# Side-chain substitutions in a minibinder for a META domain-containing protein

The target is a META domain-containing protein from Pseudomonadota.

Target sequence: MRALAGALFALSLAACATSAPPPGNVHLAGTSWLRVDDLDANPHGATMSFTAEGASGETGCNRWFSAVTQNGEALRFGNIGTTRRACLTGMQADTERNLLQALRATRYAHYDQDALVLLDEQQTVIARFNAQ

Starting binder, 70 residues: PEFIVALLEEEDDILVFVFENPGDPSPSEIEEMEEALERFLKRRGYSPAFVRIFLDFFREYMEEEEEERQ

Here is the predicted structure of the unmutated complex.
């Protein structure tokens, strides 16, 4: 029972068990996020939810959406659509501007423990989100 | 207020749109609006994925307005 199973399972199971790459790959579809690196400016903050083809959420002032393309950790938002209601405060307008700038600059995403981190082309962290 | 569907503006490569007081359009009028929006977005070179996402957002918005109206 164990002698043959040990030899075969060690080789085949190791190969199958290690076929769970990419460990850096981010599964985004169906997930929802709250931006947390700007909460002092926007305590009811910018949000981001993903589907298979796109992302959408609140800027802190307006609704936004975009198509996304992803390849491993490479992530890019396409053209961004927003609604245009007047923001109630300058703080909401700042949150919106900062979110939209971060989305346009995004080139990579990965998890840092449970947080979603967006990075620019230089791999500098530009936004951090916690799961909702 | 009769019906106003959307104003579309582009600022810094961001498509900004306003859904103002849509009135109470019939299902066929909403379909005509979707077709017009689709043609506009395609002419401006937006990707098929973006167009689908936009139109889904538009339809959700119109459904929310209808529910609020009773």
């Amino acid at each position: 029972m164990r002698a043959l199973a040990g030899a075969l399972f060690a080789l085949s199971l190791a190969a199958c068990a290690t076929s769970a790459p990419p460990p850096g790959n981010v599964h985004l579809a169906g997930t929802s996020w709250l931006r947390v690196d700007d909460l002092d400016a926007n305590p009811h903050g910018a949000t981001m939810s993903f589907t298979a083809e796109g992302a959408s959420g609140e800027t802190g002032c307006n609704r936004w959406f975009s198509a996304v393309t992803q390849n491993g950790e490479a992530l890019r938002f396409g053209n961004i659509g927003t609604t245009r209601r007047a923001c109630l405060t300058g703080m909401q307008a700042d949150t919106e501007r900062n979110l939209l700038q971060a989305l346009r600059a995004t080139r990579y995403a990965h998890y840092d423990q449970d947080a979603l981190v967006l990075l620019d082309e230089q791999q500098t962290v530009i936004a951090r989100f916690n799961a909702q | 207020p009769e019906f106003i569907v959307a104003l579309l503006e582009e600022e810094d490569d961001i498509l900004v749109f306003v859904f103002e007081n849509p009135g109470d359009p019939s299902p066929s009028e909403i379909e005509e609006m979707e077709e017009a929006l689709e043609r506009f977005l395609k002419r401006r070179g937006y990707s098929p994925a973006f167009v689908r996402i936009f139109l889904d957002f538009f339809r959700e918005y119109m459904e929310e307005e209808e529910e609020e109206r009773q």

All structures and binding effects described here are computed, and none has been tested by experiment.

## The second helix and first strand of the binder

The first candidate makes four substitutions in the binder: I14Q, F50W, I53W and E64S. I14 rests against target I80, L100 and R104, F50 against target F65 and N79, and I53 against target E53, F65 and A67, while E64 forms a salt bridge with target R63. Judged against the starting design, our incumbent, the predicted effect on binding is a large reduction. No reliable binding arrangement emerges. Two tryptophans may crowd target F65, but the lost hydrophobic contact or charge pair could matter as much.

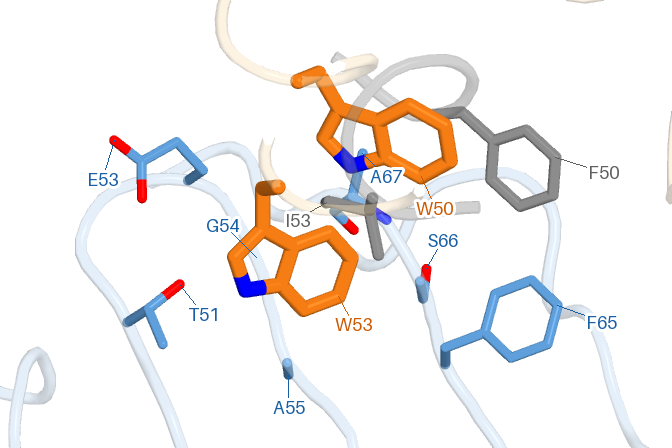
Binder substitutions I53W and F50W near target E53, F65 and A67, with old side chains gray, new ones orange and target residues blue. These views use one predicted model apiece and draw its polar contacts as dashes; the text goes by what most predictions agree on, which may be fewer bonds.

The next candidate combines E9I, I53A and E63G. Binder E9 forms a salt bridge with target R84, I53 lies on the patch around target F65, and E63 makes no lasting contact. Following these substitutions, the target is expected to be bound far less well than by the incumbent. The binder's position is uncertain, and the cause could be the missing charge, the smaller side chain or a glycine loosening the helix.

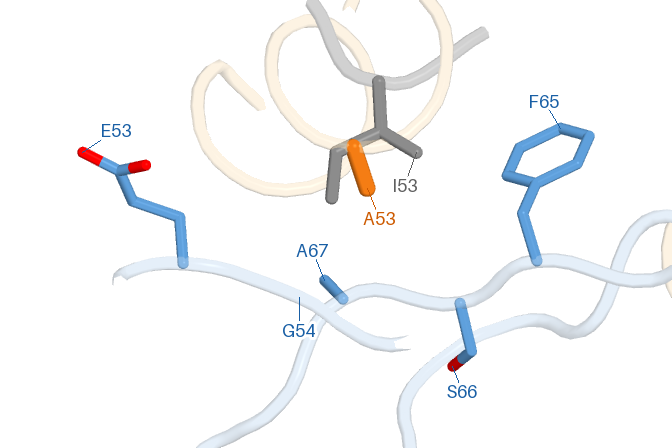
I53A beside target E53, F65 and A67.

E9I is then tried alone, removing the carboxylate that pairs with target R84. Predicted binding drops sharply, with no dependable placement of the binder. Isoleucine cannot form a salt bridge, so the starting design probably relies on this one. E9I by itself could account for the previous result.

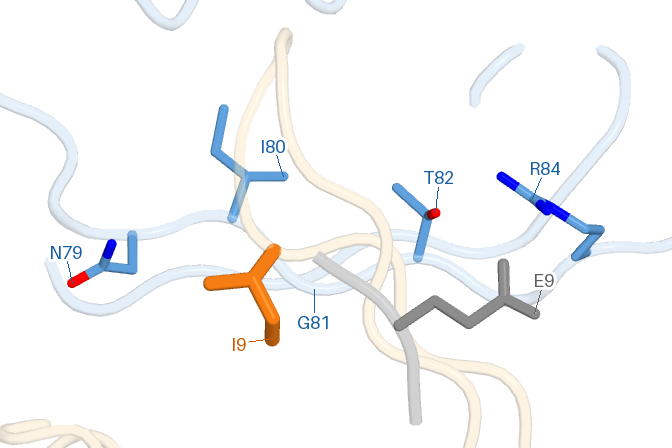
E9I near target T82 and R84, overlaid on the incumbent's pose.

F54M exchanges a binder ring that touches target F65 for a flexible chain. It leaves a weaker predicted binder than the incumbent, and its contacts cannot be assigned with confidence. Methionine is also hydrophobic, which suggests that the flat, rigid shape of phenylalanine matters here.

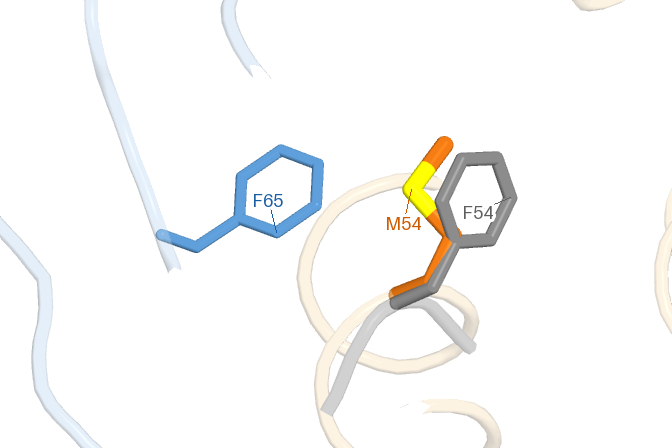
F54M beside target F65.

## The second strand and its surroundings

Another candidate carries F17K, A49E, F57Y and E64K. Binder F17 contacts target F65, G81, T82 and T83, and its backbone hydrogen-bonds with target T82 and R84. A49 grazes target E53 and A67, F57 lies against target R63, F65 and T83, and E64 pairs with that same R63. The combination is predicted to weaken binding greatly, and no clear complex forms. Repulsion is plausible, since binder E49 would approach target E53 and binder K64 target R63, but no substitution is isolated.

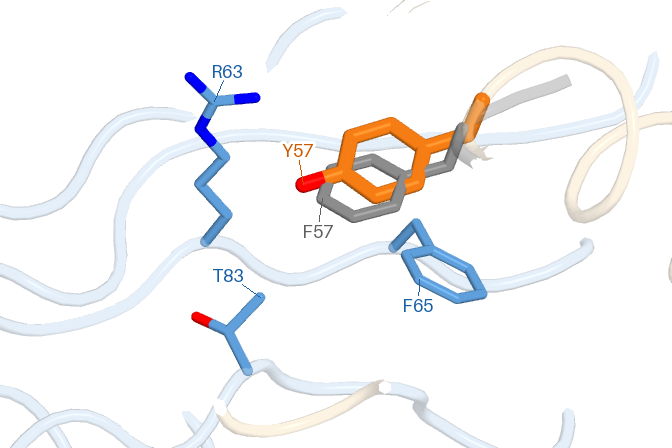
F57Y near target R63, F65 and T83, overlaid on the incumbent's pose.

D12Y, I14Y and Y46T come next. Binder D12 touches target R104 and shares a backbone hydrogen bond with it, I14 meets target I80, L100 and R104, and Y46 leans on target N79. The trio yields a binder expected to grip much less firmly than the incumbent. Its docking is unresolved; two added rings may be too bulky near target R104.

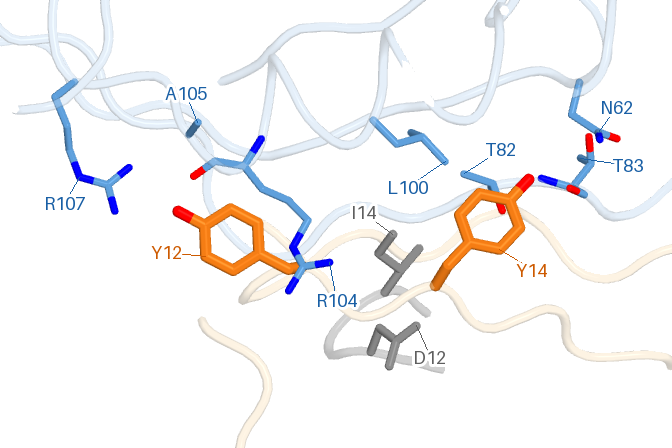
I14Y and D12Y near target L100 and R104, overlaid on the incumbent's pose.

The following candidate joins E11Q, D12Y and F50R. Binder E11 has no consistent partner, D12 adjoins target R104, and F50 covers target F65 and N79. The computed effect against the incumbent is a large reduction in binding, again without a trustworthy arrangement. Arginine may suit the aromatic patch poorly, although the removal of two acidic side chains offers another explanation.

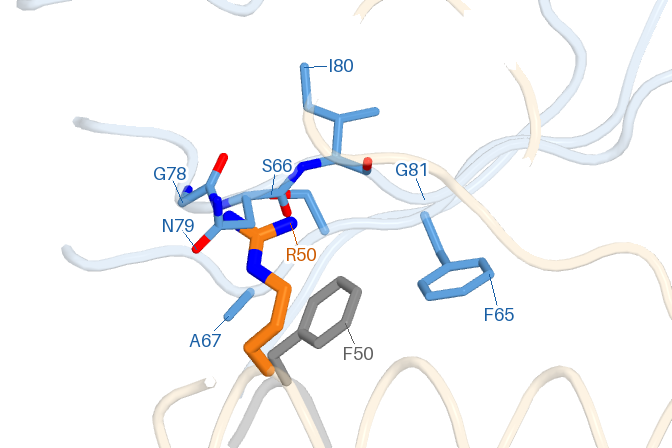
F50R near target F65, A67 and N79, overlaid on the incumbent's pose.

L7V, F17V, M62V and E67R are tried together. Of these binder residues only F17 regularly meets the target, along F65 and G81 to R84. Following the substitutions, the target is predicted to be bound better, and this candidate becomes the incumbent.

Binder V17 keeps only the backbone hydrogen bond with target T82, the other three positions stay out of contact, and binder I53 gains a contact with target G54. These contacts do not readily explain the gain. Valine favors strands and might steady the backbone pairing, but credit belongs to the set of four.

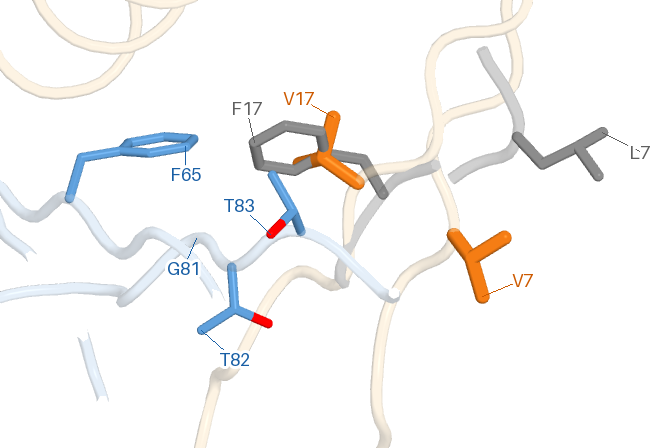
F17V and L7V, with target F65, G81, T82 and T83.

D13W alters a binder loop residue that only brushes target N79 and I80. Predicted binding falls steeply relative to the new incumbent, and the binder finds no convincing position. Aspartate often stabilizes tight turns, so a bulky tryptophan may distort the loop leading into the second strand.

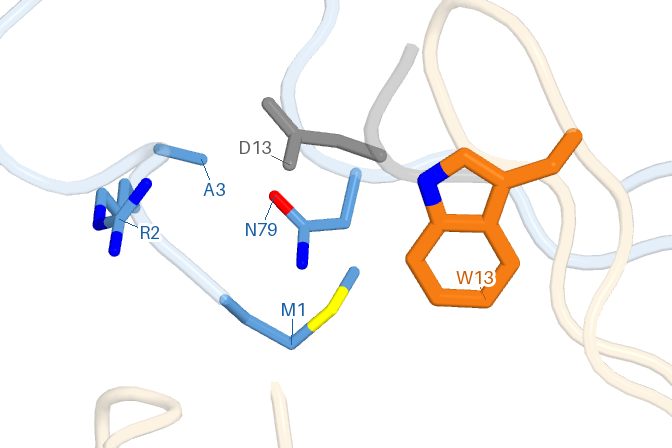
D13W with target M1, R2, A3 and N79, overlaid on the incumbent's pose.

## The surfaces around target I80 and F65

The next candidate contains I14A, V17Y, R52N and I53Y. Binder I14 now touches target I80 and L100, V17 bonds through its backbone to target T82, R52 forms a salt bridge with target E53, and I53 meets target G54, F65 and A67. These substitutions leave a far weaker predicted binder than the incumbent. With no dependable structure, we cannot separate the lost salt bridge and hydrophobic contact from possible crowding by the tyrosines.

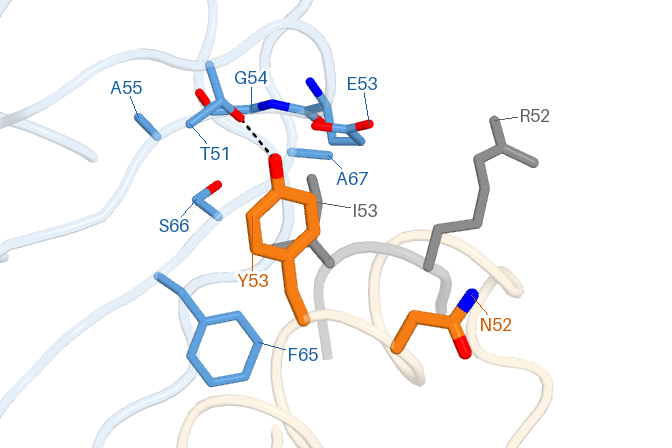
I53Y and R52N near target E53, G54, F65 and A67.

I14L, Y46R and I53M change the binder residues facing, respectively, target I80 and L100, target N79, and target G54, F65 and A67. Together they are predicted to weaken binding greatly, and the docking is uncertain. Two of the exchanges preserve hydrophobic character, which makes the new charge at 46 a suspect, though an unproven one.

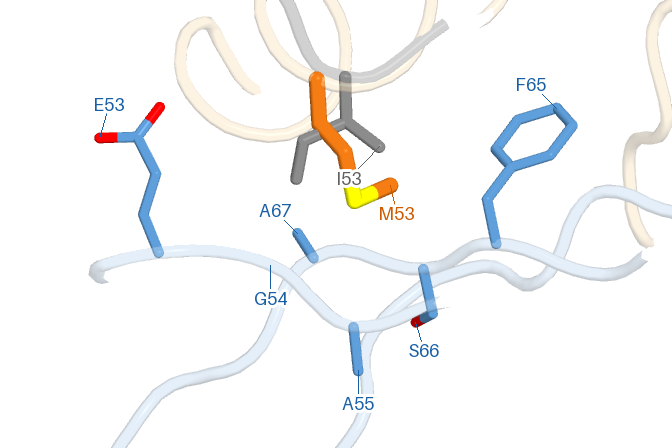
I53M near target G54, F65 and A67, overlaid on the incumbent's pose.

I14L appears again with L8Y and Y46N. Binder L8 has no regular target contact, I14 sits against target I80 and L100, and Y46 against target N79. This yields a binder modeled to hold the target far less firmly than the incumbent, in no well-defined orientation. This candidate and the previous one both introduce L14 and remove Y46, so they cannot tell us which change, if either, is responsible.

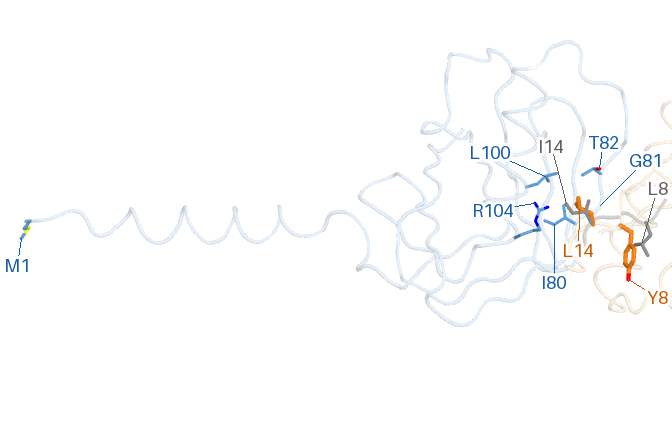
I14L and L8Y, with target I80, T82, L100 and R104.

I14Y alone places a ring where the binder's isoleucine meets target I80 and L100. Its predicted effect, judged against the incumbent, is a reduction in binding. Y14 keeps both contacts and also touches and hydrogen-bonds to target R104. Added contacts therefore do not guarantee a gain; perhaps the site accommodates a compact aliphatic side chain more comfortably.

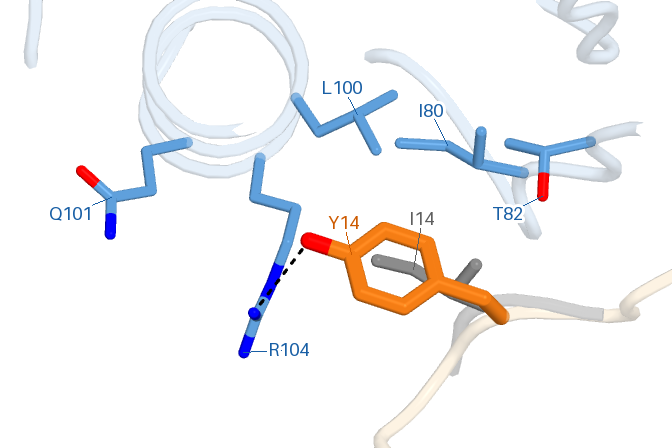
I14Y among target I80, L100 and R104.

Another candidate combines V17N, Y46L, F50L and E60M. Binder V17 pairs with the backbone of target T82, Y46 touches target N79, F50 touches target F65 and N79, and E60 forms a salt bridge with target R63. The target is expected to be bound far less well than by the incumbent, and no reliable complex results. Asparagine is a poor strand former, and two rings and a charge pair also disappear, so several causes are possible.

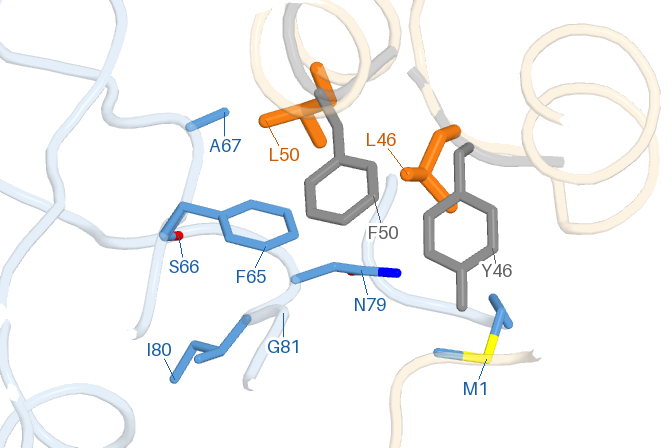
F50L and Y46L near target F65 and N79, overlaid on the incumbent's pose.

E9I and I53A return, now with F50Y. In the incumbent, binder E9 pairs with target R84, F50 contacts target F65 and N79, and I53 contacts target G54, F65 and A67. Given these substitutions, predicted binding rises, and the candidate becomes the incumbent.

Binder I9 has no persistent partner and A53 touches only target F65, while Y50 reaches target A67 as well as F65 and N79. Elsewhere, binder F19 gains target T83, binder F57 gains target W64, and binder Y46 loses target N79. The small alanine may make room for the tyrosine and let the helix settle differently, although neither is tested alone. E9I, so costly in the starting design, is tolerated here: a substitution's effect can depend on the surrounding sequence.

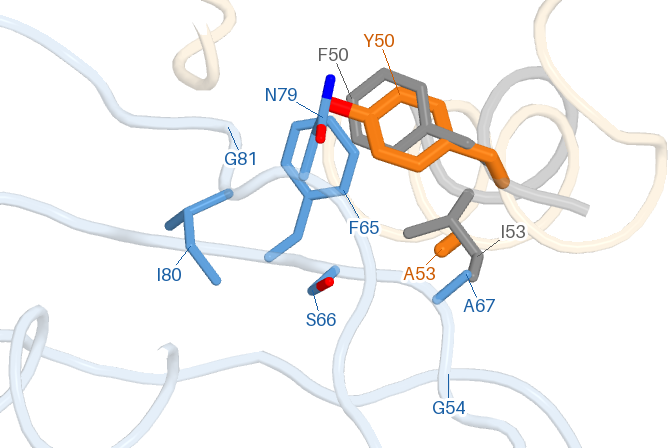
F50Y and I53A beside target F65, A67 and N79.

I14L is next tried alone, where the incumbent's I14 touches only target I80. It leaves a stronger predicted binder, which becomes the incumbent. L14 retains that contact, while a backbone hydrogen bond between binder D13 and target I80 disappears. The contacts do not account for the gain, though leucine's different branching may fit better. Its earlier poor results could reflect the accompanying substitutions or the older background.

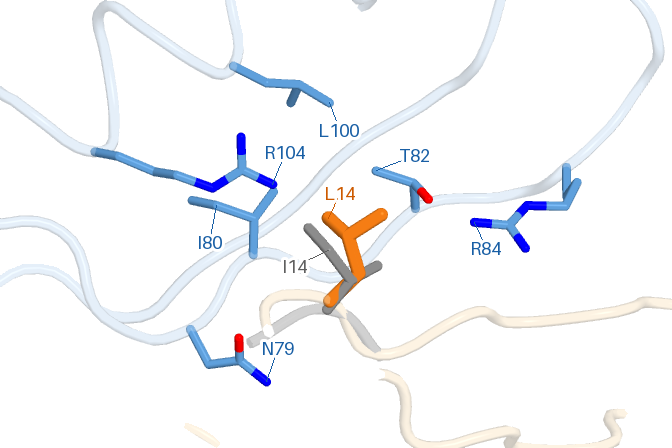
I14L near target I80, L100 and R104.

## The interface as a whole

This incumbent is the best design overall. It carries L7V, E9I, I14L, F17V, F50Y, I53A, M62V and E67R, has a confidently modeled interface, and is predicted to bind far better than the starting design.

Final binder: PEFIVAVLIEEDDLLVVVFENPGDPSPSEIEEMEEALERFLKRRGYSPAYVRAFLDFFREYVEEEERERQ

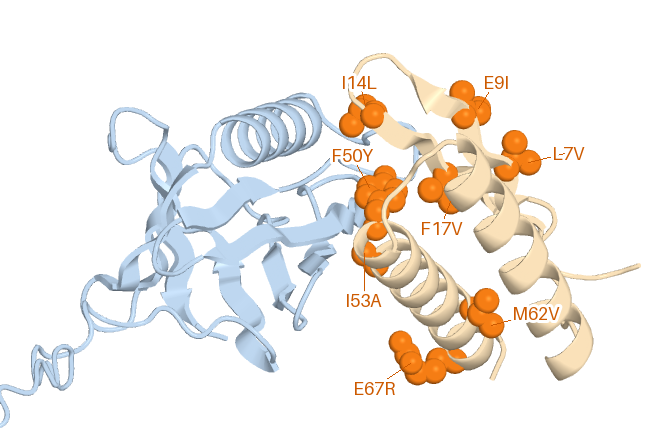
The final complex, with the target pale blue, the binder pale orange and side chains that differ from the start as orange spheres.

The predictions favor a binder strand that pairs with the target's backbone, through binder L15 to target I80 and T82 and through binder V17 to target T82. Position 14 suits an aliphatic side chain against target I80, with leucine preferred in the final background. Binder V16 and F19 add contacts with target R84 and T83, respectively.

Around target F65, they favor aromatic side chains at binder positions 50, 54 and 57, accompanied by a small residue at 53. In the final model, Y50 also hydrogen-bonds to the backbone of target N79. Complementary charges complete the interface: binder E11 pairs with target R84, the partner E9 originally held, binder D13 with target R104, and binder R52 with target E53.

The clearest substitutions to avoid, each unfavorable on its own, are tryptophan at 13, tyrosine at 14 and methionine at 54. Removing the acidic partner of target R84 also looks risky unless another can replace it. Bulky residues at 53 and non-aromatic ones at 50 fare poorly only in combinations, so the evidence against them is weaker.